Biochemist: A lone tryptophan sits near several tyrosines on the helical face of our target, a Shewanella tetratricopeptide repeat protein, or possibly one domain of it.

The target sequence is: MADYNVDYLLVADINKGQKLAEKNPDDPLVLLGLAQSYIDGGLYKDAIETLDQLLVINSENTEALGLKASSMYYRDGRVINMDTSLVIARALTLHHEELNTRLLIANDAYLNGNYQKAIDNWNIVLTNKVQVFNRDAINFAIEKSKQKLTQVGFD

The starting minibinder is: MSAVELSPAEREELVRELAREMAEFVYRELGLKEPPSDAFVEVVYSFLLQSPSLLDELIALVREGGSPELRRLRRALFRRRVNSMPDLWAILA

Predicted complex (target, then binder):
Amino acid sequence: MADYNVDYLLVADINKGQKLAEKNPDDPLVLLGLAQSYIDGGLYKDAIETLDQLLVINSENTEALGLKASSMYYRDGRVINMDTSLVIARALTLHHEELNTRLLIANDAYLNGNYQKAIDNWNIVLTNKVQVFNRDAINFAIEKSKQKLTQVGFD
Amino acid sequence: MSAVELSPAEREELVRELAREMAEFVYRELGLKEPPSDAFVEVVYSFLLQSPSLLDELIALVREGGSPELRRLRRALFRRRVNSMPDLWAILA
């Protein structure tokens, strides 16, 4: 999507997050915020390193596992390889509806034309009671996928 | 350019204009030539309502003026939001 241009706001977010992490290296919210700033900048290797730091502190942080799986996916060119599959499995064992993990699976399925799999995983997202997400967007994605399933010969 | 407090109706109209602006930005980033559908604009509107900090920043920029610099700053805020969920926006469009 974005090329290698770095928006000044993205650089500022990363710098702020790095300073906070230097002052608060064991705060999981600070580490999640920094990882998200790296993800927003497309810096998936740095995001993974930050999430690994968080996972040393709390190896069962399911949001960190989901963000790590997603970052590995984009780092690898939208591929769910064996290493990414293991992170996905750990996240879903701990939190069946984990938002970032289920979105990764659903969005990948949609992009590969597996619309039923995408719908199934977005429906699991809709059952999540812990993490915040936009319900209207998920329902819209589900409806688009249902329409794709009813259209003959578009696969 | 108004410094006056916005009524609820004025604020809603402004947010809907921002939603269309953001939707157009997304279409441009994806290389889509057509205008965004009304349905997609409504989804973007829903996202903006769920992002009060972002929305407040965008409203402040619109009220400050229409200069090219202010439009560029709004685009930067849109890009930050789009980059956090890149494939979802492509799917929704």
């Amino acid at each position: 999507m974005a090329d290698y241009n770095v928006d000044y706001l993205l650089v500022a977010d990363i710098n702020k997050g790095q300073k906070l992490a230097e002052k608060n290296p064991d705060d999981p919210l600070v580490l999640l915020g920094l990882a998200q700033s790296y993800i927003d900048g497309g810096l998936y290797k740095d995001a993974i390193e930050t999430l690994d730091q968080l996972l040393v502190i709390n190896s069962e942080n399911t949001e960190a596992l989901g963000l790590k799986a997603s970052s590995m996916y984009y780092r690898d060119g939208r591929v769910i390889n064996m290493d990414t599959s293991l992170v996905i499995a750990r996240a879903l064992t701990l939190h069946h509806e984990e938002l970032n993990t289920r979105l990764l699976i659903a969005n990948d399925a949609y992009l590969n034309g597996n619309y039923q799999k995408a719908i199934d995983n977005w429906n699991i997202v809709l059952t999540n009671k812990v993490q915040v997400f936009n319900r209207d967007a998920i329902n819209f994605a589900i409806e688009k996928s249902k329409q794709k399933l009813t259209q003959v010969g578009f696969d | 350019m108004s410094a006056v407090e916005l009524s609820p109706a004025e604020r809603e109209e402004l947010v809907r204009e921002l939603a269309r602006e953001m939707a157009e930005f997304v279409y441009r980033e994806l290389g889509l030539k057509e205008p965004p559908s009304d349905a997609f604009v409504e989804v973007v509107y829903s996202f903006l309502l769920q992002s009060p900090s972002l929305l407040d920043e965008l409203i402040a920029l619109v009220r400050e003026g229409g200069s090219p610099e202010l439009r560029r700053l709004r685009r930067a805020l849109f890009r930050r939001r789009v980059n956090s969920m890149p494939d979802l926006w492509a799917i929704l469009a």

Structural biologist: That tryptophan is the target's Trp122. All the structures and binding effects here come from prediction, not laboratory measurement.

Biochemist: With serine in place of the binder's Gly66, would binding suffer?

Structural biologist: No, it is predicted to hold steady. Neither residue keeps contact with the target from this loop. The starting design remains the incumbent, our best so far.

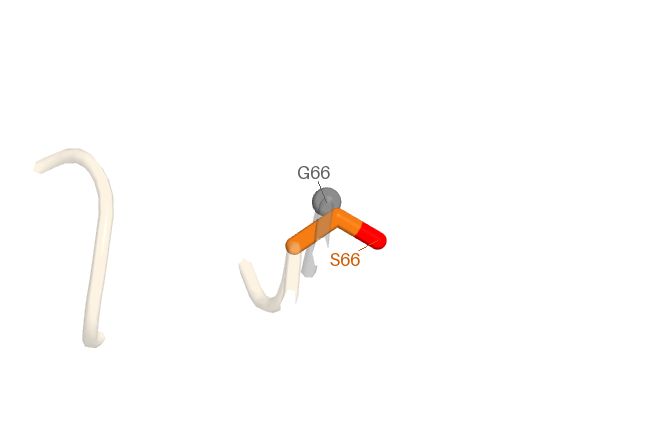
Serine in place of Gly66, with the old side chain gray, the new orange, and no target residue (blue in these close-ups) near enough to draw. The close-ups each come from a single predicted structure, whose polar contacts are dashed; the text follows the consensus of the predictions, so the two can differ.

Biochemist: Should leucine in place of Phe47 and proline in place of Leu88 go into affinity maturation?

Structural biologist: No, they seem to undermine predicted binding badly. Phe47, in helix 2, rests against the target's Asn134 and Ala137, while Leu88 grazes its Asn107. The mutant has no reliable placement. Proline may distort helix 5, but either replacement could be responsible.

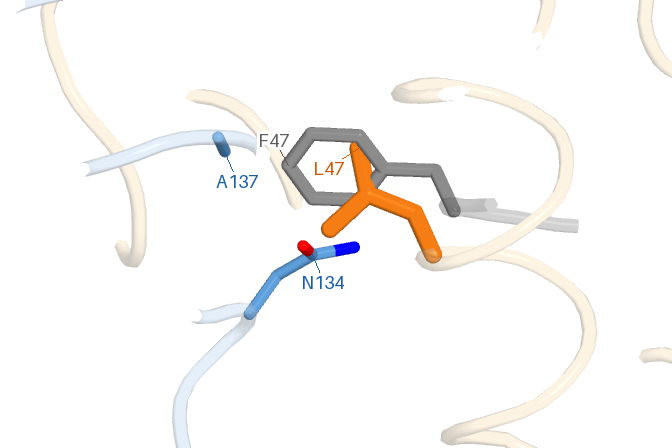
Leucine in place of Phe47, beside the target's Asn134 and Ala137.

Biochemist: Any binding penalty from leucine in place of Gln50?

Structural biologist: None predicted, and no bonus either. Leucine still lies against the target's Asn134, but hydrogen bonds to it from the binder's Gln50 and Ser46 disappear. They appear dispensable, and the incumbent stays.

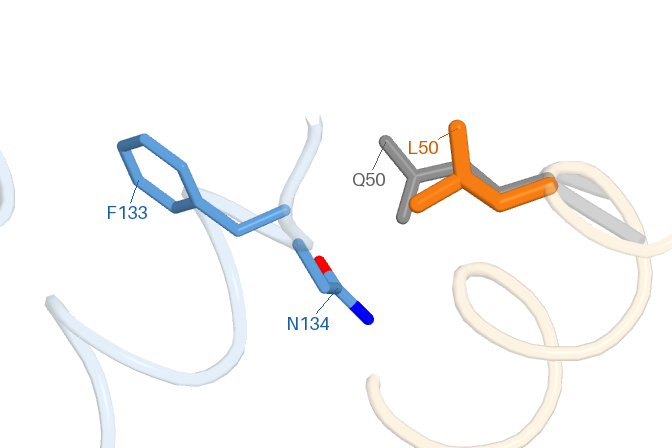
Leucine in place of Gln50, beside the target's Phe133 and Asn134.

Biochemist: Would binding suffer with leucine in place of Ser46?

Structural biologist: Yes, severely, in the model. This helix 2 serine hydrogen-bonds to the target's Asn134 and Asp136, and the mutant finds no convincing pose. A bulky, greasy side chain probably fits poorly against those polar groups.

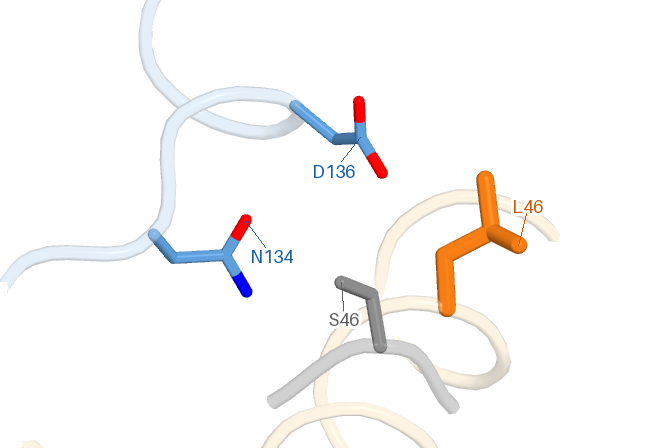
Leucine in place of Ser46, beside the target's Asn134 and Asp136.

Biochemist: Should we adopt tyrosine in place of Leu73 and methionine in place of Ile91?

Structural biologist: No, computed binding is far worse. Leu73, in helix 4, meets the target's Tyr8. Ile91, in helix 5, nestles against its Asn107, Tyr110 and Trp122, with a backbone hydrogen bond to Lys144. Either new shape might fit badly, but the mutant's position is too uncertain to tell.

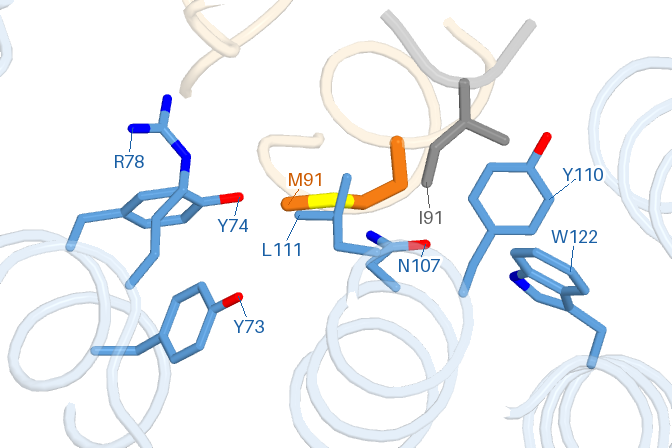
Methionine in place of Ile91, with target residues including Asn107, Tyr110 and Trp122.

Biochemist: Any penalty from arginine in place of Phe47?

Structural biologist: Yes, a large predicted one. No dependable pose replaces the one with the ring against the target's Asn134 and Ala137. Perhaps a long, positively charged side chain is unwelcome there.

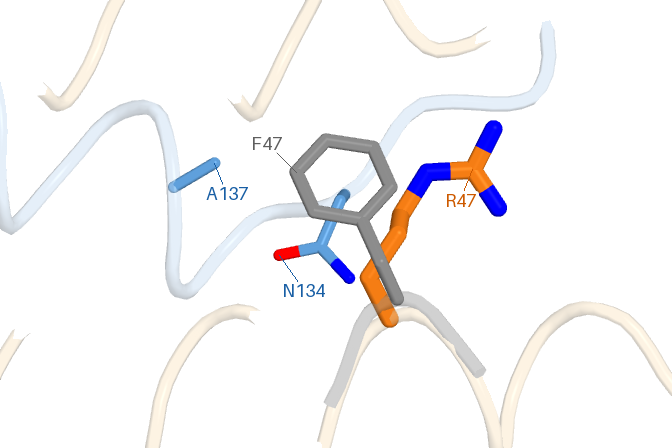
Arginine in place of Phe47, overlaid on the incumbent's pose near the target's Asn134 and Ala137.

Biochemist: With isoleucine in place of Val43 and leucine in place of Gln50, would binding suffer?

Structural biologist: No, it is expected to improve, making this the incumbent. Isoleucine keeps valine's packing on the target's Ala137 and Phe140 and also reaches Asp136, which the binder's Ser46 releases. Leu50 again trades away the hydrogen bond to Asn134. Since that replacement alone is neutral, isoleucine's extra carbon probably helps by filling space.

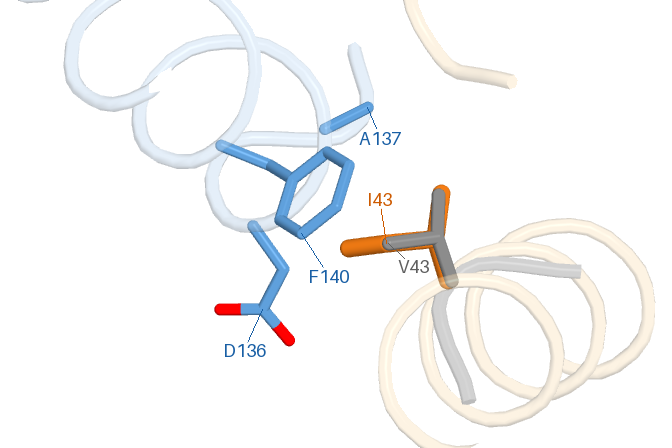
Isoleucine in place of Val43, beside the target's Asp136, Ala137 and Phe140.

Biochemist: Should glutamate in place of Ser84 go forward?

Structural biologist: No, modelled binding drops sharply. This helix 4 serine just brushes the target's Gln36 and Asp40, and the mutant cannot be placed with confidence. Crowding or repulsion from Asp40 could explain it.

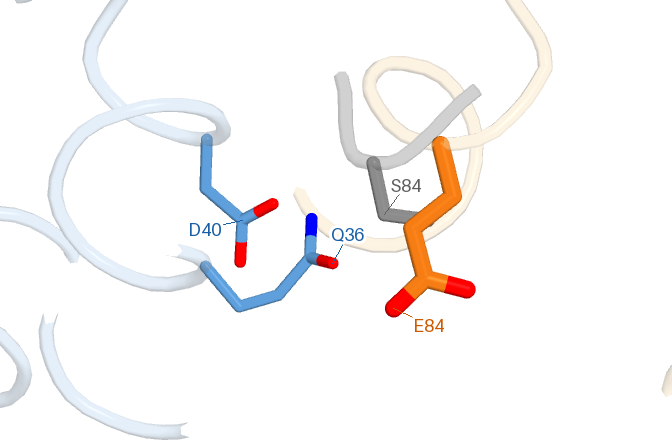
Glutamate in place of Ser84, overlaid on the incumbent's pose near the target's Gln36 and Asp40.

Biochemist: Any penalty from glutamate in place of Ala39 and glutamine in place of Met85?

Structural biologist: None; the prediction is a bonus, and both join the incumbent. Glu39, in helix 2, leans on the target's Phe140 as alanine does. Loop residue Gln85 skims its Asn100 and Leu103, whereas methionine has no lasting contact. Elsewhere, the binder's Leu73 gains contact with the target's Leu9, while contacts with Asn5, Val6 and Lys144 are lost. None of this clearly explains the gain or singles out either replacement.

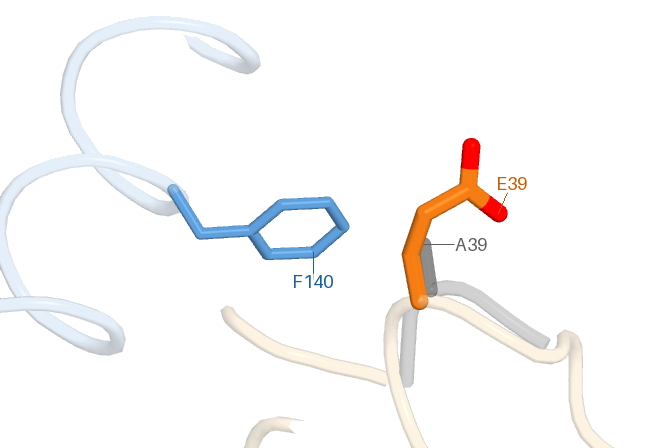
Glutamate in place of Ala39, beside the target's Phe140.

Biochemist: Would binding suffer with glutamine in place of Glu57?

Structural biologist: No, predicted binding stays about level. This helix 3 position makes no steady target contact, charged or not. The incumbent keeps glutamate.

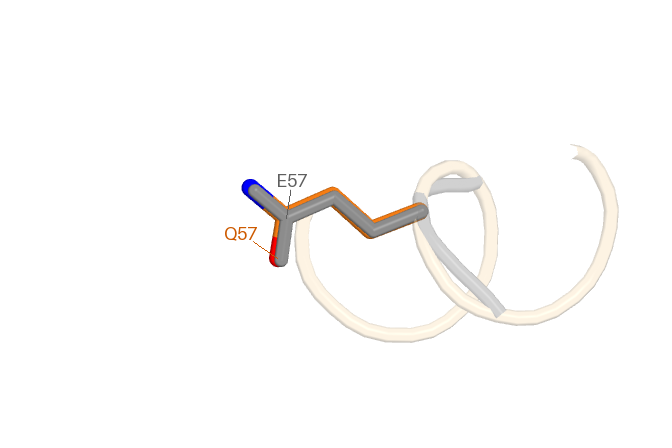
Glutamine in place of Glu57, with no target residue near enough to draw.

Biochemist: Should alanine in place of Arg72 go into affinity maturation?

Structural biologist: Optional; computed binding seems unaffected. From helix 4, arginine only grazes the target's Asp3 and Val6, while alanine settles against Tyr4. The charge apparently contributes little, and the incumbent is unchanged.

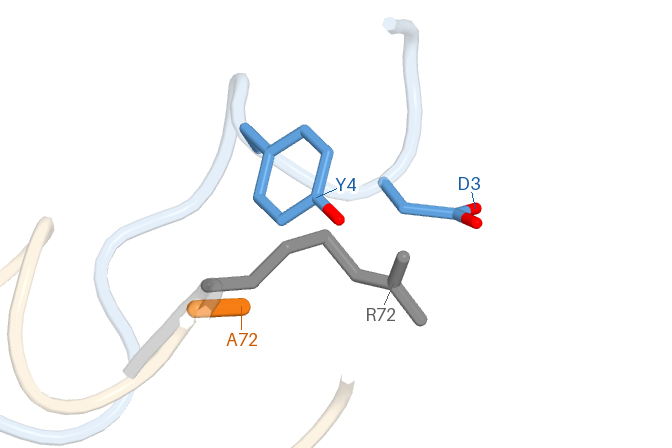
Alanine in place of Arg72, beside the target's Asp3 and Tyr4.

Biochemist: Any penalty from glutamate in place of Ile43 and arginine in place of Leu88?

Structural biologist: Yes, a heavy one in the model, with no trustworthy pose. Ile43 covers the target's Ala137 and Phe140, and its backbone hydrogen-bonds to Asn134; Leu88 hardly reaches Asn107. A charge on that nonpolar patch is plausibly costly, though arginine may share the blame.

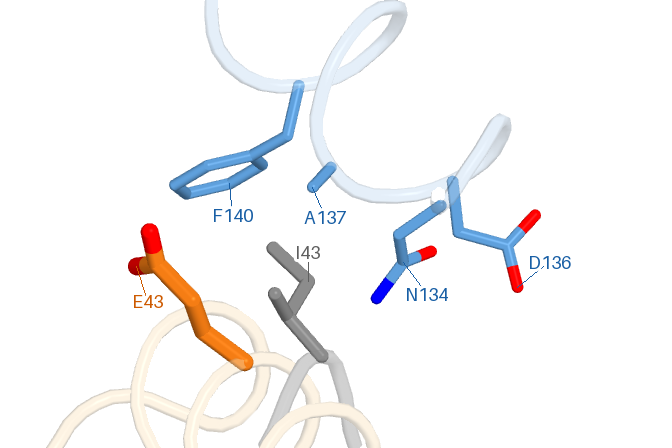
Glutamate in place of Ile43, overlaid on the incumbent's pose near the target's Asn134, Asp136, Ala137 and Phe140.

Biochemist: With glutamate in place of Phe47, would binding suffer?

Structural biologist: No, it is predicted to improve, so this becomes the incumbent. The ring's packing on the target's Asn134 and Ala137 gives way to a hydrogen bond with Asn134. A carboxylate can accept a bond from that amide, as phenylalanine, leucine and arginine side chains cannot, which may explain the preference. The binder's Ser46, Ala76 and Gln85 also settle against the target's Asp136, Leu9 and Leu103, respectively.

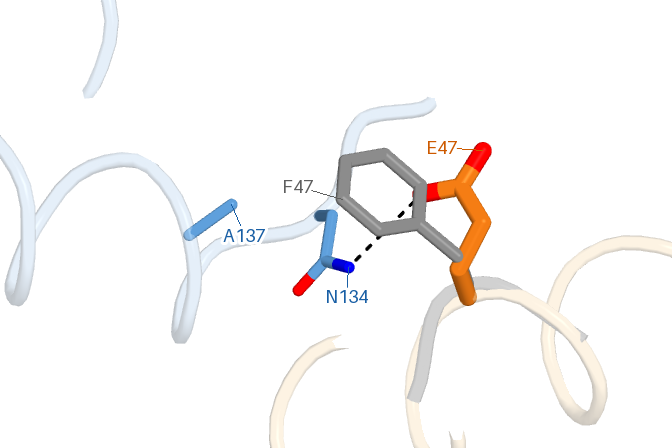
Glutamate in place of Phe47, beside the target's Asn134 and Ala137.

Biochemist: Should we adopt phenylalanine in place of Leu92 and valine in place of Ala93?

Structural biologist: No, expected binding is much weaker. Leu92, in helix 5, fits against the target's Ala137, Phe140 and Ala141; phenylalanine loses Ala141. Terminal Val93 makes a backbone hydrogen bond to the target's Lys144, which alanine scarcely touches, but the binder's Gln85 leaves Leu103. The ring may be too bulky, though neither replacement is tested alone.

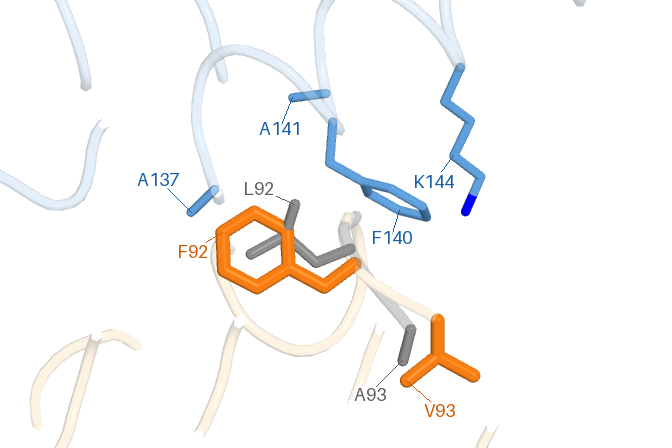
Phenylalanine in place of Leu92 and valine in place of Ala93, beside the target's Ala137, Phe140, Ala141 and Lys144.

Biochemist: Any penalty from serine in place of Glu39 and phenylalanine in place of Ile91?

Structural biologist: Yes, a large computed penalty. The binder shifts, and Ser39 loses glutamate's contact with the target's Phe140. Phe91 retains the target's Tyr110 but loses Asn107, Trp122 and the backbone bond to Lys144. That pocket may prefer isoleucine's compact, branched shape, but both mutants altering it carry another replacement.

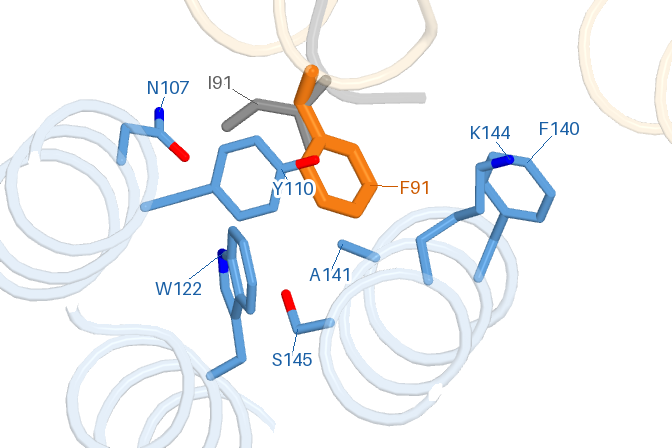
Phenylalanine in place of Ile91, with target residues including Asn107, Tyr110, Trp122 and Lys144.

Biochemist: Which design is best overall?

Structural biologist: The one carrying Glu39, Ile43, Glu47, Leu50 and Gln85. Its interface is confidently modelled, and its predicted binding is far better than the starting design's.

Its sequence is: MSAVELSPAEREELVRELAREMAEFVYRELGLKEPPSDEFVEIVYSELLLSPSLLDELIALVREGGSPELRRLRRALFRRRVNSQPDLWAILA

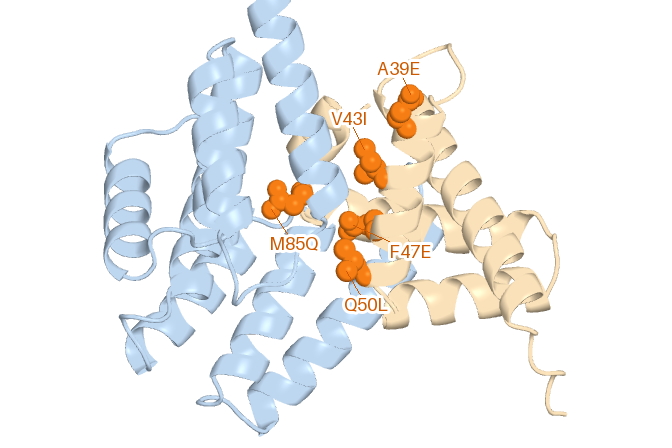
The final complex, with the target pale blue, the binder pale orange and side chains differing from the start as orange spheres.

Biochemist: So what does this target want from a binder?

Structural biologist: The predictions favor branched, nonpolar side chains on the target's hydrophobic patches: Ile43 and Leu92 against Ala137 and Phe140, and Ile91 against Tyr110 and Trp122. At its polar edge, they favor a small Ser46 beside Asp136 and an acceptor, Glu47, for Asn134. Glu39 and Gln85 are favored as a pair, while position 50 takes glutamine or leucine.

The binder also retains salt bridges from Arg80 to the target's Asp13 and from Asp87 to its Arg78, plus hydrogen bonds from Asn83 to the Asp40 backbone and from Asp87 to Tyr74, though no mutant tests those residues.

The models argue against leucine at binder position 46, arginine at 47 and glutamate at 84. Less certainly, since the evidence comes from paired replacements, they discourage charge at 43, proline or arginine at 88, and aromatic rings at 73, 91 and 92.